Substitutions in an antibody Fv against polyhydroxyalkanoic acid system protein

The target is polyhydroxyalkanoic acid system protein: MAKISVERTHDLGKEAARAKADQLAQKLSDSYGLKPQWVGDTLEFKGSGVEGAVEVGEDLIRVDVKLGLLMSAMSGMIKTEIEKALDKALA

The starting Fv, with its heavy chain (HC) and light chain (LC) each numbered sequentially: VH: EVKLVESGGGLVQPGGSLRLACATSGFTESSYIDSWVRQPPGKALEWLGFIGSEAFGYTTEYSASVKGRFTISRDNSQSSLYLQMNTLRAEDSATYYCARWVYDEYRLKDYWGQGTLVTVSA VL: DIVMTQSPSSLAVSAGEKVTMNCKSSQSLVFFPLFKNLLAWYQQKPGQSPKLLIYWASTRASGVPDRFTGSGSGTDFALTISSVQAEDLAVYYCKQSIETITFGGGTKLEIK

Predicted starting complex, target first:
């Protein structure tokens, strides 16, 4: 089972970074029918074949994803897409 | 020239056991998932289970229809995977295929053997 | 479990005709991190093992002729053969691969 962890530093501050994570949460809900939820400063989400969390700090964002066996075969591709999405959100 | 070859099929009585082998050759990838799939004569394909390569810790998953009766394993020194089938029933009669799934540069490559026939009959 | 339903169960057409066969899943097959539908189409010619035609609903596997087109998303998918050839005589199966694997019941294509 693959686990993916991607961290990035940022200078947005927690409130602005949390707002960006909220935009992701809305897209996950609207476009993919997922039901993300906040637990403290962590946005958690779960879909078929994946569990994920976005941890929001003052100067750091961390994305953690756990994959089932079938999805683990695509873990490199999934990590790349997460990195691209995070880099775009923090630009 | 990659190849998968199933063997070990044959006639077995209900309640019996049989071990199928799948010999692999010509593969260079280290990250892949192997599977057993069966097809009763004239019927649809049915997935039985997976085993991941060493990169995935040899993790196995099974369909509900065979969990507890069938076991998938591999022996890398012989480039082979196995299906141990116990407590066989008439509905287990089928052609059994092994297959390998590999993602290479974001493309799926899917390889199948030619199948081995298992007949469960009194 | 995800149920895969194919229709029709069989059809017969003349060479050169366009055919479309359908596959419906009981649940959405969209895989969020990749924005891909984890739906594949297989061709099984008489006496042969299955051959992958289409994966991710619409991506042709290597070496598959462009007359084979996959379409659809979510729960409704189709395989289209734009100009059927004699060698296309086969049973066609759809397959989902979200957490486990489920095949549809198949569509048998015959050439008149």
């Amino acid at each position: 089972m693959a686990k993916i962890s991607v961290e990035r530093t940022h200078d947005l501050g927690k409130e602005a970074a949390r707002a960006k994570a909220d935009q992701l949460a809305q897209k996950l809900s609207d476009s993919y029918g997922l039901k993300p939820q906040w637990v403290g400063d962590t946005l958690e989400f779960k879909g078929s074949g994946v569990e994920g969390a976005v941890e929001v700090g003052e100067d750091l964002i961390r994305v953690d994803v756990k994959l089932g066996l079938l999805m683990s075969a695509m873990s490199g591709m999934i990590k790349t897409e997460i990195e691209k999405a995070l880099d775009k959100a923090l630009a | 020239e990659v190849k998968l070859v199933e063997s070990g099929g044959g006639l077995v009585q209900p309640g019996g056991s049989l071990r199928l082998a799948c010999a692999t050759s010509g593969f260079t990838e280290s990250s892949y998932i192997d599977s057993w799939v069966r097809q009763p004569p004239g019927k649809a394909l049915e997935w039985l289970g997976f085993i991941g390569s060493e990169a995935f810790g040899y993790t196995t998953e099974y369909s509900a229809s065979v969990k507890g009766r069938f076991t998938i394993s591999r022996d890398n020194s012989q480039s082979s995977l196995y299906l141990q089938m116990n407590t066989l029933r008439a509905e287990d009669s089928a052609t059994y295929y092994c297959a390998r799934w590999v993602y290479d540069e974001y493309r799926l490559k899917d390889y199948w053997g030619q199948g081995t026939l298992v007949t469960v009959s009194a | 479990d995800i149920v895969m339903t194919q229709s029709p169960s069989s059809l017969a057409v003349s060479a050169g005709e366009k055919v479309t066969m359908n596959c419906k899943s009981s649940q959405s097959l969209v895989f969020f991190p990749l924005f891909k539908n984890l739906l594949a189409w297989y061709q099984q010619k008489p006496g042969q093992s299955p051959k992958l035609l289409i994966y991710w609903a619409s991506t042709r596997a290597s070496g598959v002729p462009d007359r084979f087109t996959g379409s659809g998303s979510g729960t409704d998918f189709a395989l289209t053969i734009s100009s059927v050839q004699a060698e296309d005589l086969a049973v066609y199966y759809c397959k989902q691969s979200i957490e486990t694997i489920t095949f549809g019941g198949g569509t048998k294509l015959e050439i008149k």

All structures and effects of sequence changes described here are computed predictions, not measurements.

1. The first mutant combines HC Gly52 to Leu, HC Phe56 to Ile, HC Thr59 to Ile and LC Phe32 to Ile. The original HC residues all meet target Leu69, the glycine only faintly, and HC Phe56 also covers target Ser72 and Ala73. LC Phe32 lies against target Leu28, Tyr32 and Leu34. Predicted binding under these substitutions is roughly preserved, and the starting design remains the template. HC Ile56 keeps only target Ala73, while LC Ile32 adds target Phe45, so losses and gains may cancel.

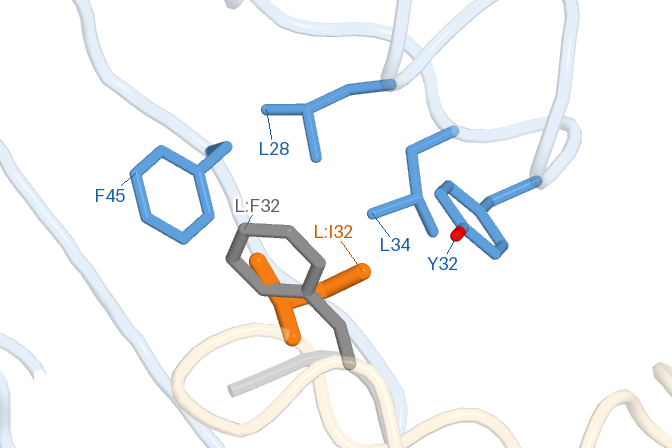
LC Phe32 to Ile beside target Leu28, Tyr32, Leu34 and Phe45, with the old side chain gray, the new one orange and target residues blue. Throughout, dashed lines are the polar contacts of just the one model drawn; only those that persist from model to model count as bonds in the text.

2. LC Phe35 to Asn replaces a CDR-L1 ring that rests against target Tyr32. Looking at this substitution, the computed binding verdict is favorable, and it enters the template. LC Asn35 hydrogen-bonds to the same tyrosine, which suggests that a polar partner suits this spot better than ring packing does.

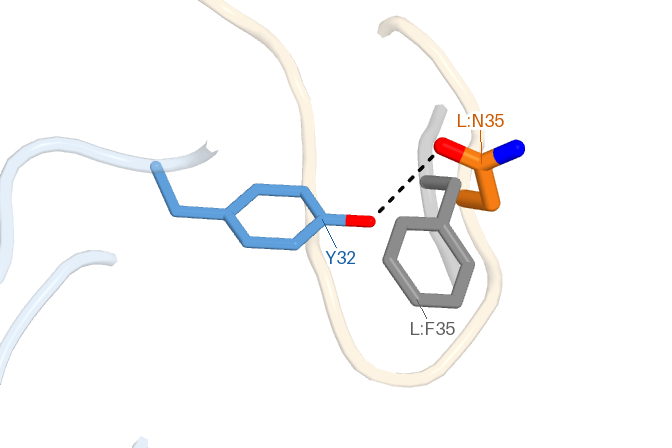
LC Phe35 to Asn beside target Tyr32.

3. HC Ile33 to Leu comes with LC Ile98 to Leu. In the template, these isoleucines contact target Leu69 and Ser48, respectively. If both substitutions are engineered in, the target is expected to find the Fv a tighter partner, so both are kept. HC Leu33 spans target Leu69, Leu70 and Ala73, whereas LC Leu98 only grazes target Ser48 and Met71. Moving the side-chain branch outward may fit CDR-H1 better to this helix, though neither substitution is tested alone.

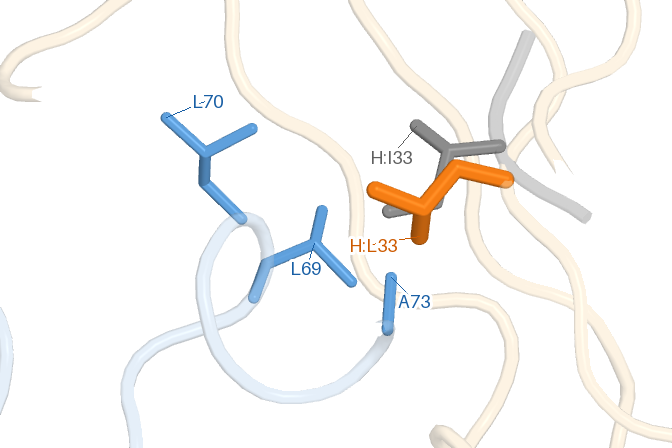
HC Ile33 to Leu beside target Leu69, Leu70 and Ala73.

4. Here LC Val30 to Ile, LC Pro33 to Leu and LC Lys36 to Arg are examined, all in CDR-L1. The valine touches target Tyr32, the proline touches target Ile78, and the lysine has no stable contact. Modelled binding is enhanced, and all three carry forward. LC Ile30 stays on the tyrosine, LC Leu33 adds target Val50, and LC Arg36 still lacks a steady partner. Fuller hydrophobic packing is a plausible reason for the group's gain.

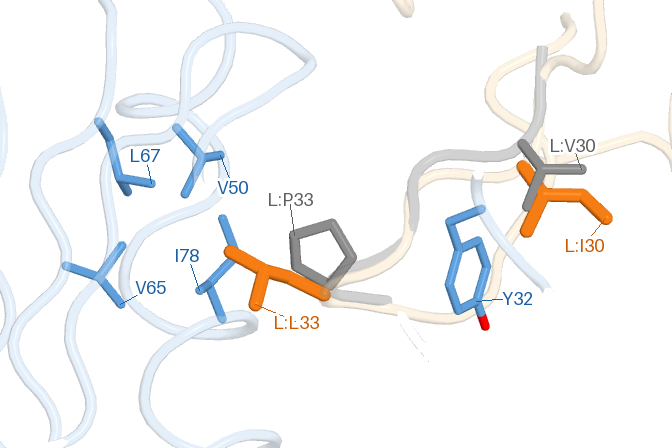
LC Pro33 to Leu and LC Val30 to Ile among target Tyr32, Val50, Val65, Leu67 and Ile78.

5. HC Ser31 to Ile changes a CDR-H1 residue with no lasting target contact. The thing to know about this substitution is that it leaves the predicted interaction about where it was, so the template keeps serine. The isoleucine merely brushes target Ala73, probably burying too little surface to matter.

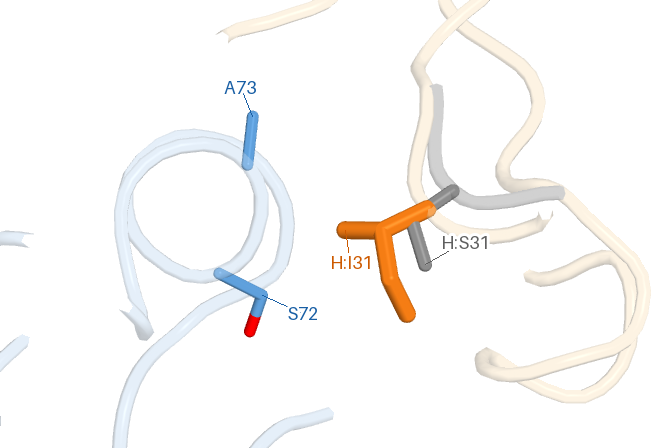
HC Ser31 to Ile near target Ser72 and Ala73.

6. This mutant carries HC Phe50 to Leu, HC Tyr103 to Trp, LC Asn35 to Asp and LC Leu38 to Met. Beforehand, HC Phe50 meets target Leu70, and HC Tyr103 covers target Ala73, Met74 and Met77. LC Asn35 hydrogen-bonds to target Tyr32, and LC Leu38 touches target Met71 and Met74. Predicted binding under this set is improved, making it the new template. HC Leu50 adds target Leu69, HC Trp103 and LC Asp35 keep their partners, and LC Met38 retains only target Met74. Nearby, HC Glu61 gains target Leu69, LC Glu99 gains target Ser48, and LC Ile101 replaces HC Trp101 against target Leu70. The broader ring in CDR-H3 and the repacking may both help, but their shares cannot be separated.

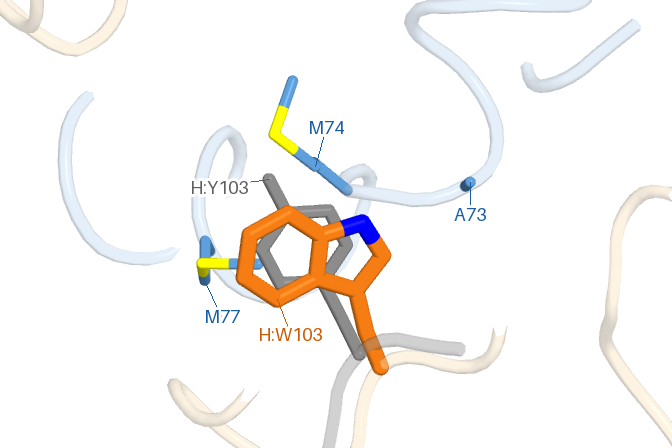
HC Tyr103 to Trp beside target Ala73, Met74 and Met77.

7. HC Leu33 to Phe, HC Thr59 to Trp and LC Leu33 to Ala come together. HC Leu33 sits on target Leu69, Leu70 and Ala73, HC Thr59 skims target Met1 and Leu69, and LC Leu33 bridges target Val50 and Ile78. The computed binding verdict is strongly unfavorable, and the template stands. HC Phe33 keeps the same partners and HC Trp59 leans on target Leu69, but LC Ala33 loses target Val50. HC Glu61 also leaves target Leu69, and LC Leu34 leaves target Glu81. A gap under CDR-L1 and crowding by the new rings could both contribute.

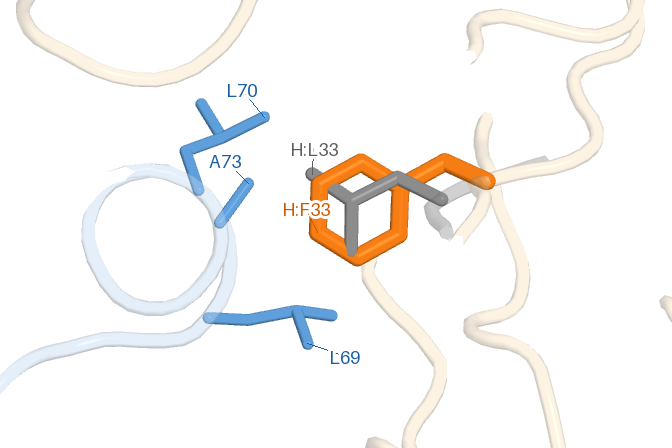
HC Leu33 to Phe beside target Leu69, Leu70 and Ala73.

8. CDR-L1 takes LC Phe31 to Asp, LC Phe32 to Ile, LC Leu34 to Glu and LC Asp35 to Glu. LC Phe31 nestles among target Ser48, Val50, Met71, Met74 and Ile78, and LC Phe32 among target Leu28, Tyr32, Leu34, Phe45, Gly47 and Val50. LC Leu34 lies along target Met74, Met77, Ile78 and Glu81, while LC Asp35 bonds to target Tyr32. With these engineered in, the target is expected to find the Fv a far looser partner, and none is kept. The complex cannot be placed reliably, so new contacts are unknown. Carboxylates are probably costly to bury in this greasy patch, especially near target Glu81.

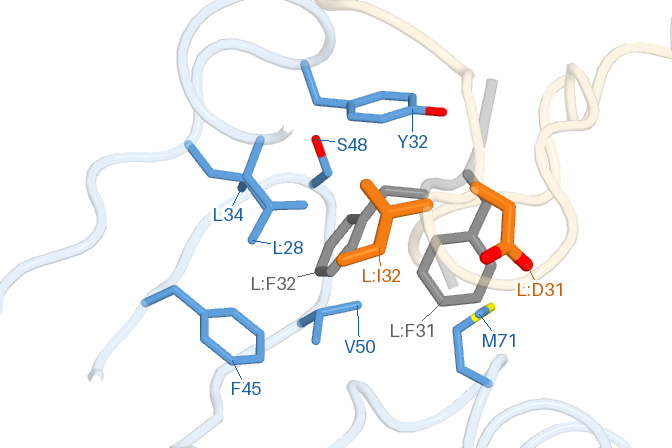
LC Phe32 to Ile and LC Phe31 to Asp with target Leu28, Tyr32, Leu34, Phe45, Ser48, Val50 and Met71.

9. Here LC Leu34 to Ile and LC Glu99 to Trp are examined. The leucine contacts target Met74, Met77, Ile78 and Glu81, and the CDR-L3 glutamate contacts target Ser48. Modelled binding is diminished, so the template is unchanged. LC Ile34 loses target Met77, while LC Trp99 finds nothing beyond the same serine. Branching near the backbone may fit the helix less well, or the indole may be too bulky beside the target loop.

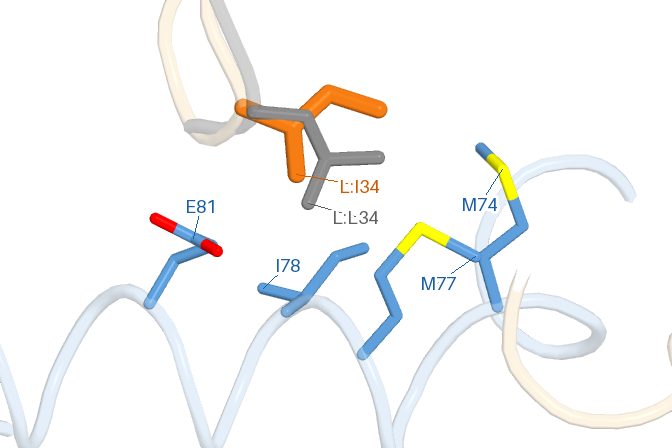
LC Leu34 to Ile beside target Met74, Met77, Ile78 and Glu81.

10. This mutant has HC Gly52 to Glu, HC Thr59 to Ala, LC Phe31 to Met and LC Asp35 to Thr. Both old HC residues lightly touch target Leu69, LC Phe31 fills the patch around target Val50, Met71 and Ile78, and LC Asp35 bonds to target Tyr32. The thing to know is that the set greatly weakens the predicted interaction, and it is dropped. LC Met31 holds only target Met71, and LC Thr35 loses the hydrogen bond. These losses apparently outweigh new hydrogen bonds from HC Glu52 to target Ser72 and the target Met1 backbone.

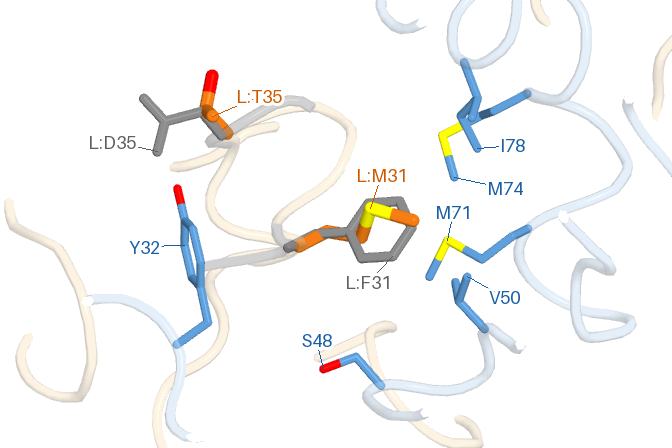
LC Phe31 to Met and LC Asp35 to Thr with target Tyr32, Ser48, Val50, Met71, Met74 and Ile78.

11. LC Phe31 to Met now accompanies HC Phe56 to Gly and LC Ser97 to Leu. LC Phe31 starts in the same patch, HC Phe56 covers target Leu69, Ser72 and Ala73, and LC Ser97 just reaches target Leu70 and Met71. Predicted binding under this combination is impaired, and the template stays. LC Leu97 settles against target Leu70, but HC Gly56 only grazes target Met1, and LC Met31 again keeps just target Met71. Removing both rings likely costs more than the leucine returns.

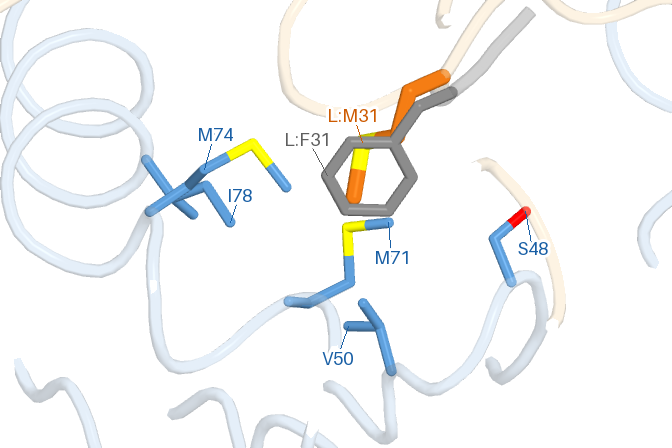
LC Phe31 to Met among target Ser48, Val50, Met71, Met74 and Ile78.

12. HC Leu33 to Ile and LC Leu33 to Pro restore two starting residues. The HC leucine touches target Leu69, Leu70 and Ala73, and the LC leucine touches target Val50 and Ile78. Looking at this pair, the computed binding verdict is unfavorable, so both leucines remain. HC Ile33 loses target Leu70. LC Pro33 keeps its partners, although neighboring LC Phe32 loses target Gly47. This fits the earlier hint that leucine's shape suits these sites, without showing which matters more.

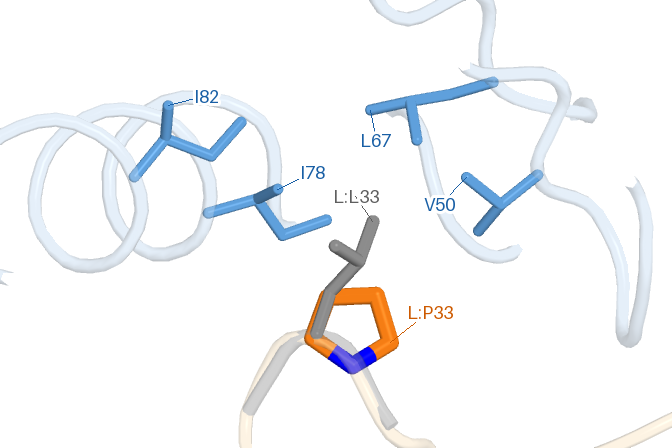
LC Leu33 to Pro beside target Val50, Leu67, Ile78 and Ile82.

13. Next come HC Leu33 to Ala, LC Leu34 to Phe and LC Ile101 to Arg. HC Leu33 and LC Ile101 both contact target Leu70, while LC Leu34 rests on target Met74, Met77, Ile78 and Glu81. If these are engineered in, the target is predicted to find the Fv a much looser partner, and the mutant is set aside. No dependable bound structure emerges to explain it. Lost packing, an oversized ring and a charge against target Leu70 are all possible causes.

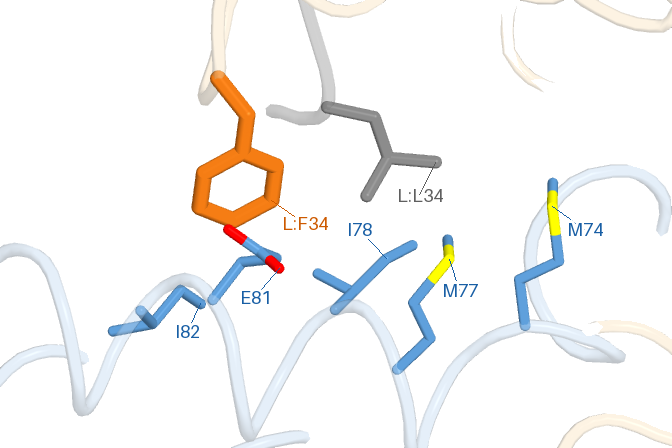
LC Leu34 to Phe with target Met74, Met77, Ile78, Glu81 and Ile82.

14. Here LC Phe31 to Leu is examined alone, replacing the ring that touches target Ser48, Val50, Met71, Met74 and Ile78. Modelled binding is diminished by it, and the template keeps phenylalanine. Like methionine, leucine reaches only target Met71. Hydrophobicity alone therefore seems insufficient, and spanning this patch probably takes a broad, flat ring.

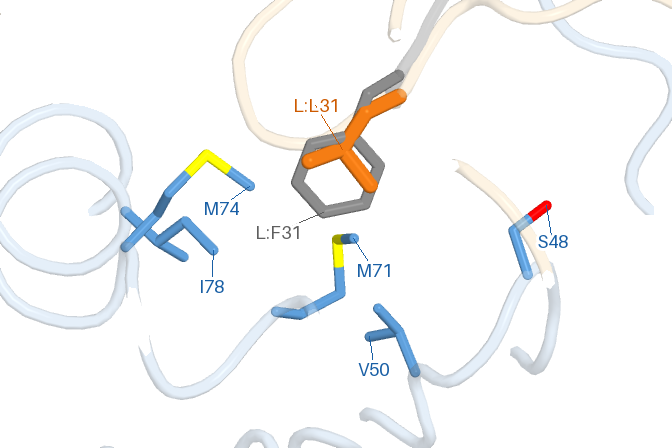
LC Phe31 to Leu among target Ser48, Val50, Met71, Met74 and Ile78.

15. This mutant joins HC Gly52 to Leu, LC Ile30 to Phe, LC Leu98 to Ser and LC Thr100 to Leu. In that order, the old residues skim target Leu69, contact target Tyr32, contact target Ser48 and skim target Leu70. The thing to know is that together they weaken the predicted interaction, so none is adopted. LC Phe30 and LC Leu100 gain no partners, and LC Ser98 leaves target Ser48. HC Leu52 presses on target Leu69, but HC Leu33 and HC Phe56 both lose that residue, suggesting that the added bulk displaces existing packing.

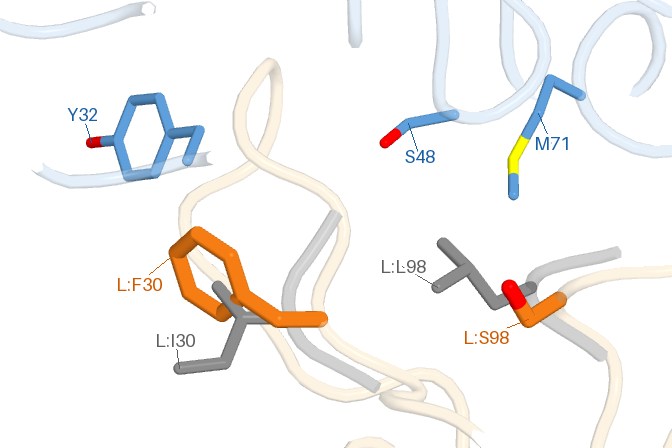
LC Leu98 to Ser and LC Ile30 to Phe with target Tyr32, Ser48 and Met71.

The best design overall is mutant 6, which has a confidently modelled interface and is predicted to bind far better than the start. Its HC carries Ile33 to Leu, Phe50 to Leu and Tyr103 to Trp. Its LC carries Val30 to Ile, Pro33 to Leu, Phe35 to Asp, Lys36 to Arg, Leu38 to Met and Ile98 to Leu.

Its sequence is: VH: EVKLVESGGGLVQPGGSLRLACATSGFTESSYLDSWVRQPPGKALEWLGLIGSEAFGYTTEYSASVKGRFTISRDNSQSSLYLQMNTLRAEDSATYYCARWVWDEYRLKDYWGQGTLVTVSA VL: DIVMTQSPSSLAVSAGEKVTMNCKSSQSLIFFLLDRNMLAWYQQKPGQSPKLLIYWASTRASGVPDRFTGSGSGTDFALTISSVQAEDLAVYYCKQSLETITFGGGTKLEIK

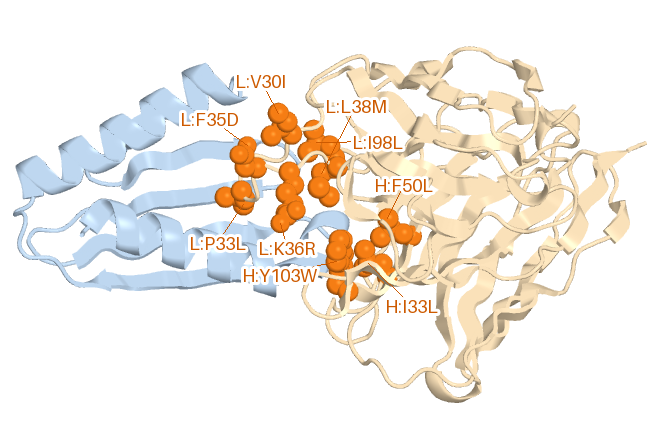
The whole final complex, with the target pale blue, the binder pale orange and side chains that differ from the start as orange spheres.

The predictions favor a hydrophobic CDR-L1 spread across the target surface around Tyr32, Val50, Met71, Met74 and Ile78. That means phenylalanine at LC 31, a large nonpolar residue at LC 32, leucines at LC 33 and 34, and Asn or Asp at LC 35 to hydrogen-bond with target Tyr32. Along the helical stretch from target Leu69 to Met77, they favor leucines at HC 33 and 50 and aromatics at HC 56 and 103. Of these preferences, only those at LC 31 and 35 rest on single substitutions.

The predictions argue against swapping the LC 31 ring for an aliphatic chain. Less certainly, they also disfavor charges at LC 31, 34 or 101, alanine at position 33 of either chain, and added bulk that displaces existing contacts around target Leu69.